Interviewer: What is the starting design, and how does it sit on its target, an HPt domain-containing protein from Gammaproteobacteria?

The target sequence: MTENNAAAFDKNAFNTLLGSDDASSLSPLFDRALESLTQFVNADNFDYSQLEFDAHKLKTTCTQLGVKRLANVFLSLEHAAAQGDAARCDALIRMLKSEFAQIQDSLRRHSELLMREAKPSS

The 66-residue minibinder: SEAEAVKFLIEILREFLSLEGIDFDKAFGPLRAKIKDGQEFYRSVLKSLSKEKRKKFYKYLEKYIA

This is the structural model for those sequences.
């Protein structure tokens, strides 16, 4: 396997990791994780004094959500922030915004699916 | 990494069960010795819990998802 385009969003990663297929348990967790990621990536300004910490948390969030490509960019951002490399941080933030825009609808659709499944009729 | 994410979940599960009155190391130490894979261990512990306790755990987990 010479080159591998990892799936932008692995929709099975979250339930596999958490050990549940129960939408009522998964929906609030997925929605909270997606909201946290969305708020960070769409921010107009970034607190560079917190950037290493924030990148570390969101790397974990992305792993949980099944967005491995984004998780890898957050890992790079964590390292750049630890080094005080402001220019590289800015470039990586631009990359995060671009990468997130490509998968945002897929993540939102999955969150909506979990929400609908969480409210079964009797 | 996925291994780190599982390790995090196990630590949260330990904390939760302690609040539920369960000594994690006493209850699951033998199981941990038998199951080396973190994901397999985590799932085996979850399977041993009642459905109601599993739901409580996932509710508890909400404060750790950022």
């Amino acid at each position: 396997m010479t080159e591998n385009n990892a799936a932008a969003f692995d929709k099975n990663a979250f339930n596999t990791l958490l050990g549940s297929d129960d939408a009522s348990s998964l929906s609030p967790l997925f929605d909270r994780a997606l909201e946290s990621l969305t708020q960070f990536v769409n921010a107009d300004n970034f607190d560079y004094s917190q950037l290493e910490f924030d990148a570390h948390k969101l790397k974990t969030t992305c792993t949980q959500l099944g967005v491995k490509r984004l998780a890898n960019v957050f890992l790079s951002l964590e390292h750049a922030a630890a080094q005080g490399d402001a220019a590289r941080c800015d470039a990586l933030i631009r990359m995060l915004k671009s990468e997130f825009a490509q998968i945002q609808d897929s993540l939102r659709r999955h969150s909506e699916l979990l929400m609908r499944e969480a409210k079964p009729s009797s | 990494s996925e291994a780190e994410a599982v390790k995090f979940l196990i630590e949260i599960l330990r904390e939760f069960l302690s609040l539920e009155g369960i000594d994690f190391d006493k209850a699951f130490g033998p199981l941990r010795a038998k199951i080396k894979d973190g994901q397999e261990f985590y799932r085996s512990v979850l399977k041993s819990l009642s459905k109601e306790k599993r739901k409580k755990f996932y509710k508890y987990l909400e404060k750790y998802i950022a």

Designer: All structures and outcomes here are computed, not measured, and real binding may differ. The binder's Ala5 and Leu9, in helix 1, rest on target Leu17, with Leu9 also reaching Leu18. Its Gln39, Tyr42 and Arg43, in helix 3, hydrogen-bond to the target backbone from Thr16 to Leu18. Its Tyr58, Leu61, Glu62 and Ile65, in helix 4, gather around target Leu29. Each step makes swaps in the parent sequence, the best binder so far.

Interviewer: What does Leu9Arg + Leu46Arg + Ala66Met do to binding?

Designer: Leu9 lies against target Leu17 and Leu18, Leu46 grazes target Leu18 and Gly19, and the terminal Ala66 skims the target around Arg32. Predicted binding weakens sharply, and no reliable pose emerges. Arginines beside the target's leucines may be responsible, but no swap is isolated.

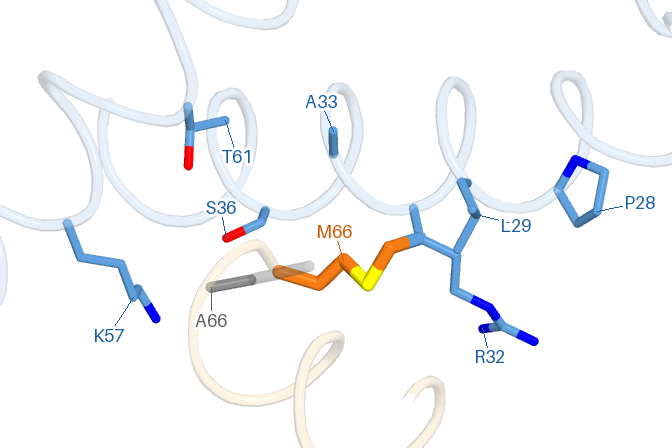
Ala66Met is shown near target Arg32, Ala33 and Lys57, with the old side chain gray, the new one orange and target residues blue. Each close-up shows one of several predicted models, with close polar atoms joined by dashes; the text goes by what most predictions agree on, which may be fewer bonds.

Interviewer: Does Glu62Gln favour or disfavour binding?

Designer: Glu62 leans on target Pro28 and Leu29, and its backbone hydrogen-bonds to target Arg32. The swap is predicted to do neither, so the parent sequence stays. Glutamine keeps all but the Pro28 contact, suggesting that the charge is dispensable.

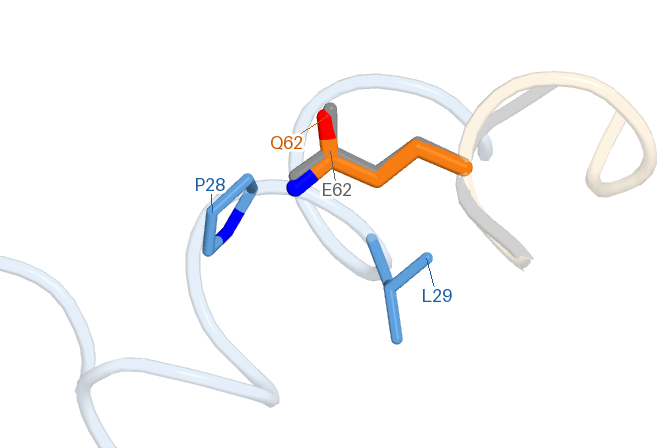
Glu62Gln is shown with target Pro28 and Leu29.

Interviewer: Is Lys55Met + Leu61Asp + Ala66Leu an improvement or a regression?

Designer: Lys55 brushes the target around Ser25, Leu61 nestles against target Leu18 and Leu29, and Ala66 makes only light contact. It is a predicted regression. The binder adopts another pose: Met55 meets target Ala82 and Gln83, Asp61 pairs with target Lys59 but nears the like-charged Glu78, and Leu66's backbone bonds to target Lys68. Aspartate may suit the original leucine patch poorly, though the swaps cannot be separated.

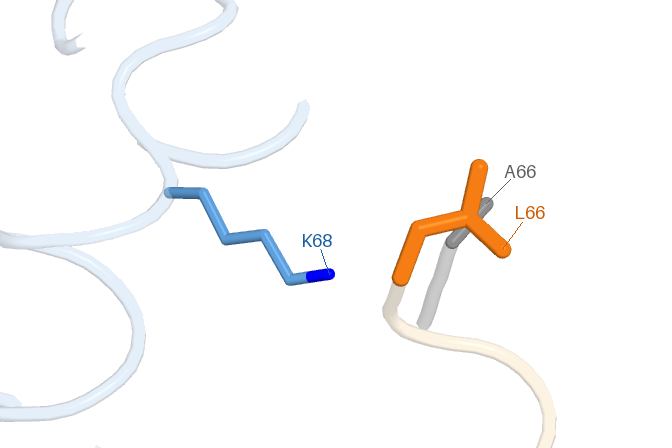
Ala66Leu is shown with target Lys68, the old binder overlaid on the new pose.

Interviewer: How would you characterise Ala5Ser?

Designer: Ala5 sits against target Leu17. The computed effect is favourable, and Ser5 joins the parent sequence. Serine keeps that contact and hydrogen-bonds to target Gln64, although binder Leu61 loses target Leu18. A small hydroxyl probably suits this boundary between nonpolar and polar surface.

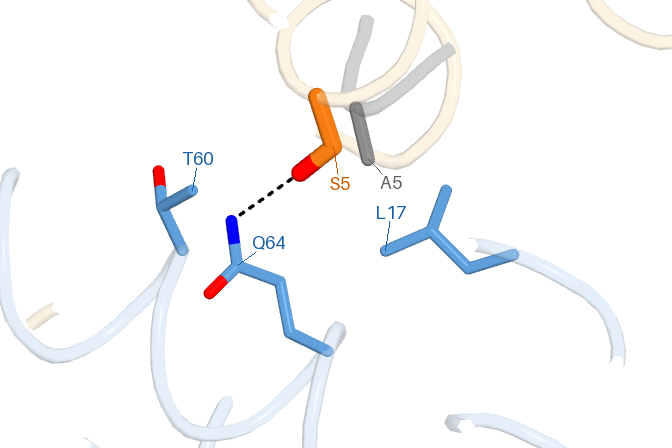
Ala5Ser is shown with target Leu17, Thr60 and Gln64.

Interviewer: Is Leu46Trp a gain-of-affinity swap?

Designer: Leu46, in helix 3, only grazes target Leu18 and Gly19. No, predicted affinity falls steeply. There is no dependable pose, perhaps because the large indole has no room.

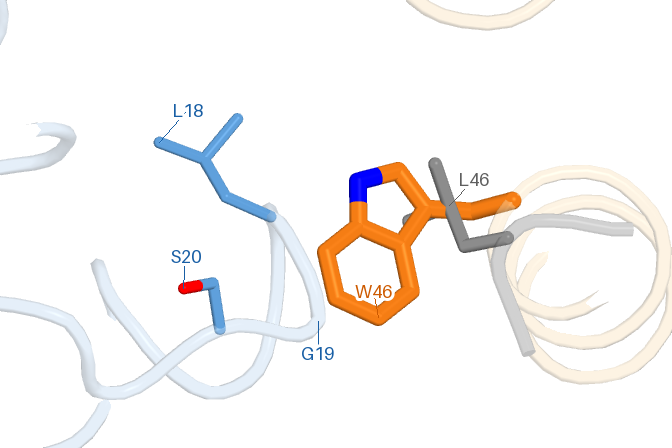
Leu46Trp is shown with target Leu18, Gly19 and Ser20.

Interviewer: What does Gln39Lys do to binding?

Designer: Gln39 hydrogen-bonds to the backbone of target Thr16 and Leu17. The swap weakens modelled binding. Lysine loses those bonds and merely brushes Thr16; its long, flexible chain probably cannot reproduce the amide's geometry.

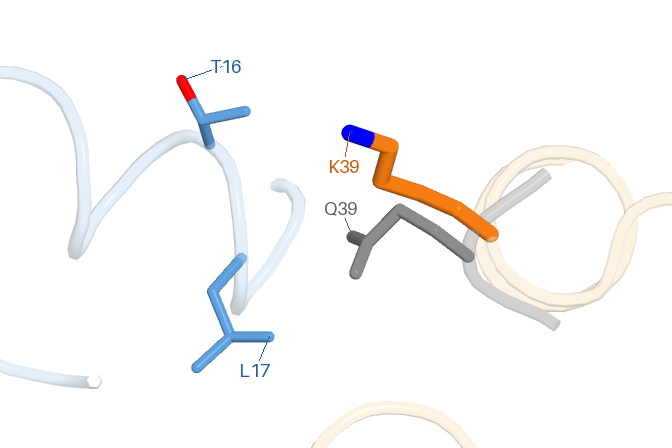
Gln39Lys is shown with target Thr16 and Leu17.

Interviewer: Does Leu61Phe favour or disfavour binding?

Designer: Leu61 now rests on target Leu29. Neither: predicted binding is about the same, and leucine stays. Phenylalanine reaches target Leu18 as well, and binder Ile65 gains target Phe14, so extra contacts need not bring a benefit.

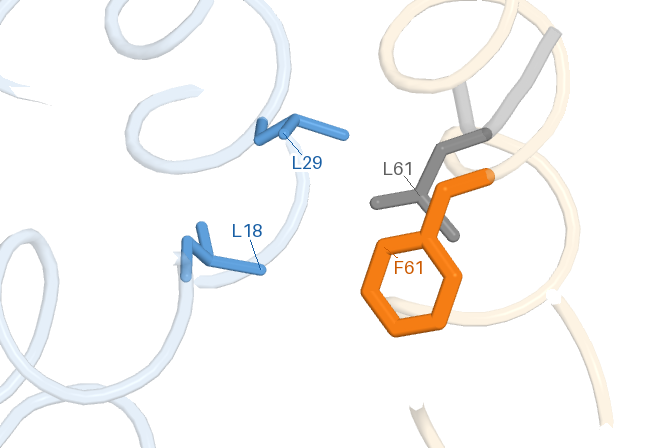
Leu61Phe is shown with target Leu18 and Leu29.

Interviewer: Is Glu62Asp an improvement or a regression?

Designer: Glu62 lies along target Pro28, Leu29 and Arg32, with its backbone bonded to Arg32. The prediction is a large regression. Aspartate keeps Leu29 and forms a salt bridge with Arg32, but loses the other packing and the backbone bond. Since glutamine is tolerated, length seems to matter more than charge.

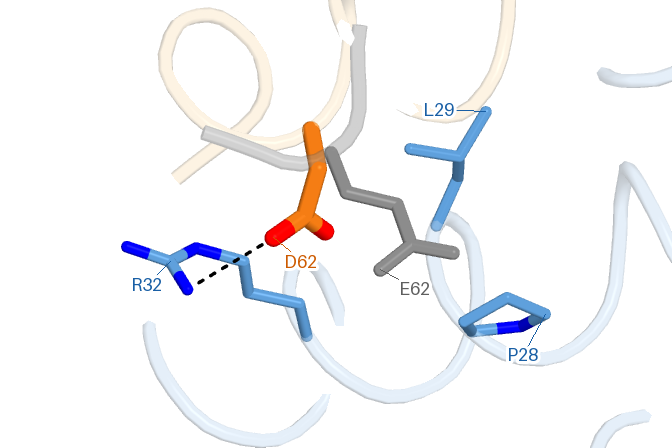
Glu62Asp is shown with target Pro28, Leu29 and Arg32.

Interviewer: How would you characterise Val6Trp?

Designer: Val6, in helix 1, has only glancing contact with target Leu17. The expected effect is strongly unfavourable, with no convincing pose. There is little contact to lose, so added bulk is the likelier cause.

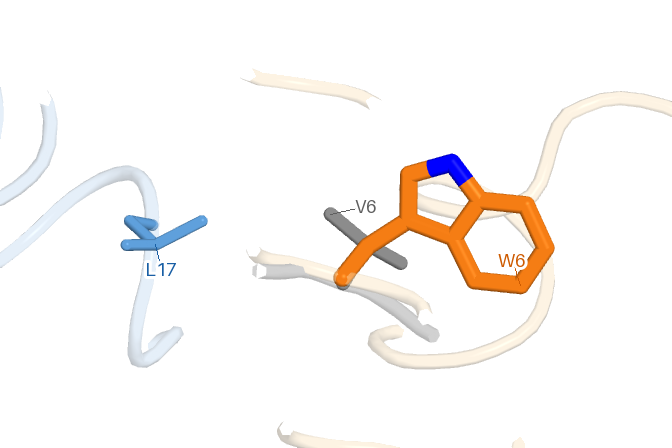
Val6Trp is shown with target Leu17.

Interviewer: Is Leu46Ile a gain-of-affinity swap?

Designer: Leu46 sits at the fringe of target Leu18 and Gly19. No, computed affinity is essentially unchanged, and the parent sequence stands. Isoleucine just brushes Gly19. Unlike tryptophan, it preserves leucine's size, which may be why it fits.

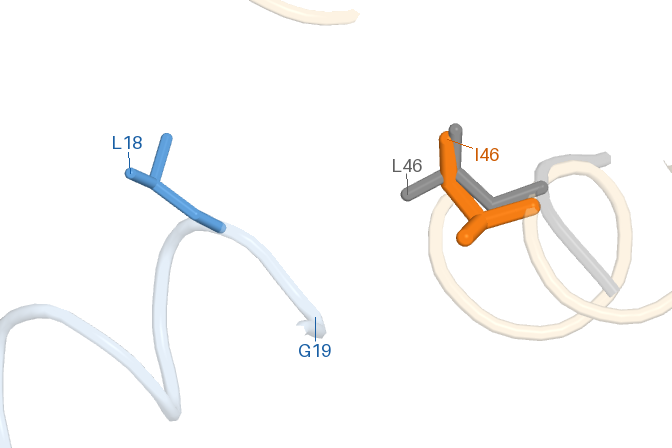
Leu46Ile is shown with target Leu18 and Gly19.

Interviewer: What does Leu9Glu + Leu31Lys + Tyr58Phe do to binding?

Designer: Leu9 covers target Leu17 and Leu18, while Leu31, in helix 2, has no lasting target contact. Tyr58 bonds to the backbone of target Leu18 and Gly19 and lies against Leu18, Ser20, Ser25 and Leu29. Predicted binding weakens greatly, leaving no reliable pose. A charge against leucines, a disturbed binder fold or the missing hydroxyl could each contribute.

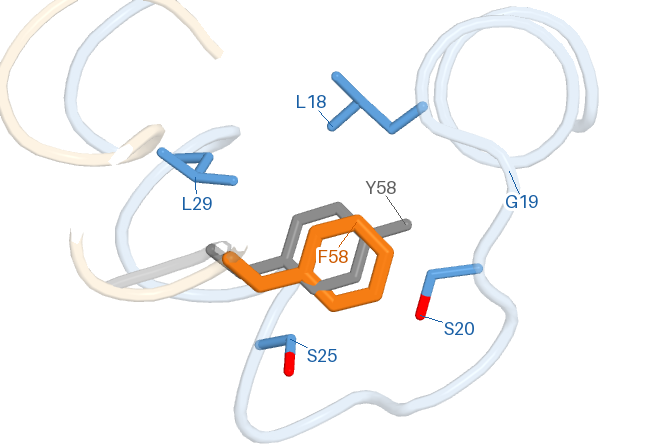
Tyr58Phe is shown with target Leu18, Gly19 and Leu29, the variant overlaid on the earlier pose.

Interviewer: Does Leu61Trp favour or disfavour binding?

Designer: Leu61 contacts target Leu29. The swap heavily disfavours modelled binding, and the binder finds no clear placement. Phenylalanine is accommodated here, so tryptophan's double ring probably exceeds the available space.

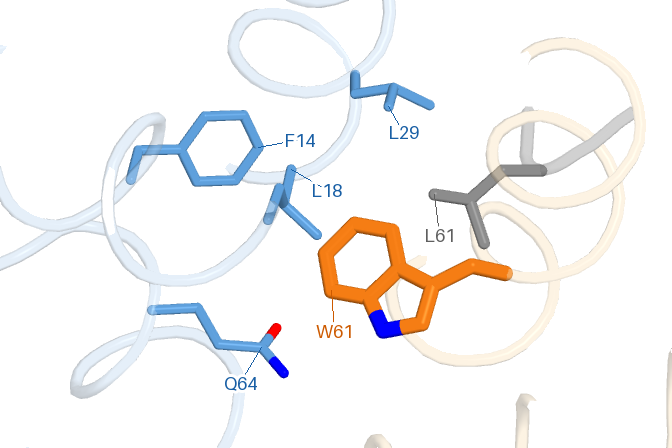
Leu61Trp is shown with target Phe14, Leu18, Leu29 and Gln64.

Interviewer: Is Gln39His an improvement or a regression?

Designer: Gln39 holds the backbone of target Thr16 and Leu17 through hydrogen bonds. It is a predicted improvement, and His39 is carried forward. Histidine keeps those bonds and also presses against both residues, though binder Arg43 loses its hold on Thr16. The ring seems to offer the bonding geometry lysine lacks, plus a flat packing surface.

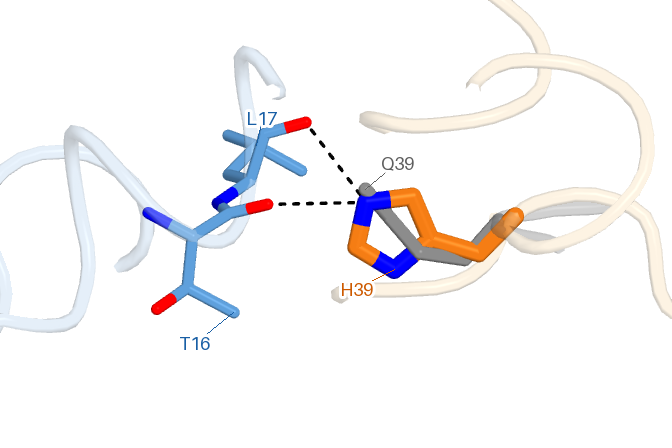
Gln39His is shown with target Thr16 and Leu17.

Interviewer: How would you characterise Tyr58Val?

Designer: Tyr58 spans target Leu18, Ser20, Ser25 and Leu29 and bonds to the backbone of Leu18 and Gly19. The computed effect is severely unfavourable, with no trustworthy pose. Valine has neither the reach nor the hydroxyl, which suggests that tyrosine is an anchor.

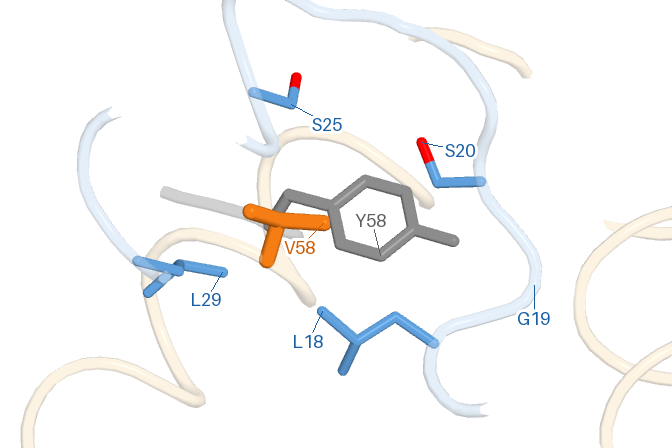
Tyr58Val is shown with target Leu18, Gly19, Ser20, Ser25 and Leu29.

Interviewer: Does Leu9Lys + Arg43Phe + Ala66His gain affinity?

Designer: Leu9 meets target Leu17 and Leu18, and Arg43 now only skims target Thr16 and Gly19. Ala66 rests on target Arg32, its backbone bonded to target Lys57. No, predicted affinity drops sharply, and no pose is convincing. Every variant with a charge at binder position 9 has fared this way, which is suggestive, but each carries other swaps.

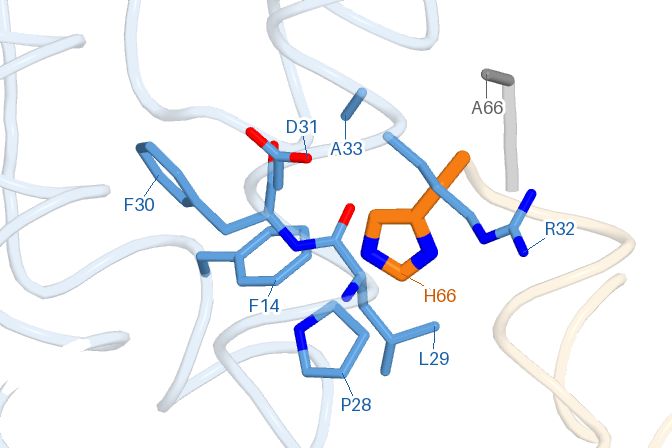
Ala66His is shown with target Phe14, Leu29 and Arg32, the variant overlaid on the earlier pose.

Interviewer: What does Ser1Thr + Glu4Asp + Val6Glu do to binding?

Designer: All three touch lightly: Ser1 at target Thr63, Glu4 at target His56 and Thr60, and Val6 at target Leu17. Together the swaps strengthen predicted binding and enter the parent sequence. Asp4 forms a salt bridge with target Lys59, Thr1 grazes target Lys59 and Thr63, and Glu6 has no persistent contact. Binder Ser5 settles against target Gln64, while some packing on target Thr16 and Leu17 is lost. The salt bridge is a plausible cause, but is not isolated.

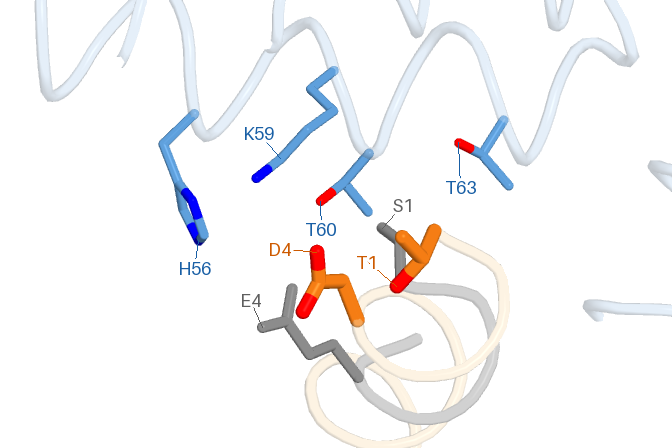
Glu4Asp + Ser1Thr is shown with target His56, Lys59, Thr60 and Thr63.

Interviewer: Does Ala66Gly favour or disfavour binding?

Designer: Ala66 leans on target Arg32 and bonds through its backbone to target Lys57. The swap is expected to disfavour binding. Glycine keeps the bond but loses the packing. Elsewhere, binder Ser5 loses target Gln64 and binder Ile65 loses target Phe14, while packing on target Thr16 and Leu17 returns. Alanine's methyl may help seat the whole binder.

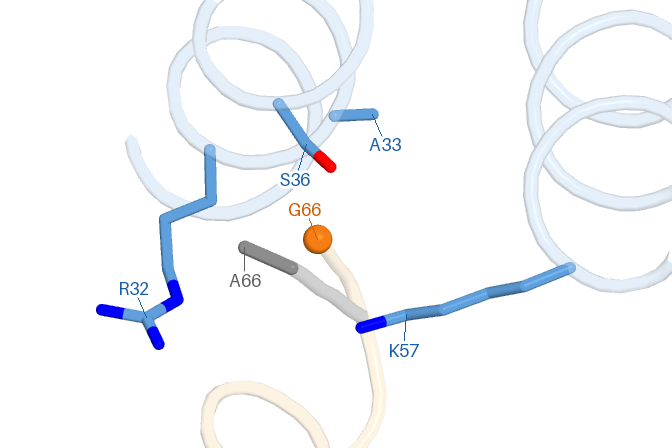
Ala66Gly is shown with target Arg32, Ala33, Ser36 and Lys57.

Interviewer: Is Asp4Glu + Arg43Asn + Ala66Gly an improvement or a regression?

Designer: Asp4 pairs with target Lys59, Arg43 has no stable contact, and Ala66 meets target Arg32 and Lys57. It is a modelled regression. Glu4 loses the salt bridge, Asn43 brushes target Gly19, and Gly66 keeps only its backbone bond. Contacts with target Gln64 and Pro28 go, while packing on target Thr16 and Leu17 returns. Ala66Gly alone is already a setback, so the other swaps' share is unclear.

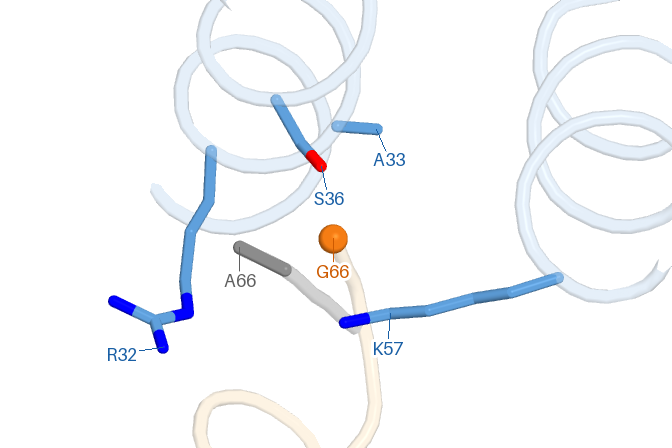
Ala66Gly is shown beside target Arg32, Ala33, Ser36 and Lys57.

Interviewer: Which design is best overall?

Designer: The one carrying Ser1Thr + Glu4Asp + Ala5Ser + Val6Glu + Gln39His. It is predicted to bind far better than the start, with a confidently modelled interface.

Its sequence: TEADSEKFLIEILREFLSLEGIDFDKAFGPLRAKIKDGHEFYRSVLKSLSKEKRKKFYKYLEKYIA

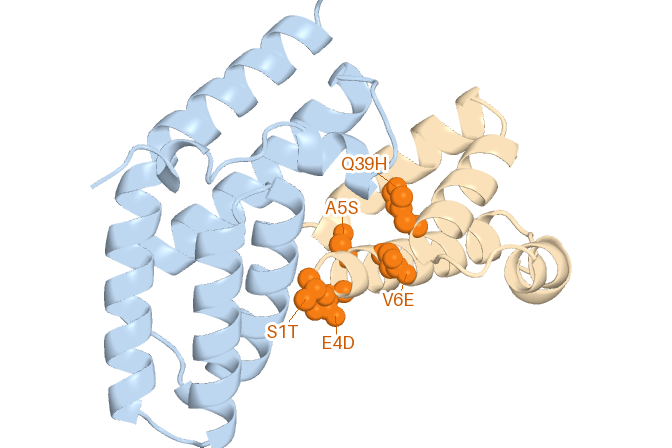
The final complex is shown with the target pale blue, the binder pale orange and side chains that differ from the start as orange spheres.

Interviewer: What does this target want from a binder?

Designer: The predictions favour nonpolar cover for target Leu18 and Leu29, with hydrogen bonds to the nearby backbone. On the binder, that means tyrosine at 58, histidine at 39 and leucine or phenylalanine at 61. Binder Leu9, Tyr42 and Ile65 complete the patch, though the first never changes alone and the others never change. Around the rim, the predictions favour serine at 5 facing target Gln64, glutamate or glutamine at 62, alanine over glycine at 66, and possibly aspartate at 4 facing target Lys59. They disfavour tryptophan at binder positions 6, 46 and 61, lysine at 39, valine at 58, aspartate at 62 and, less certainly, charges against the target's leucines.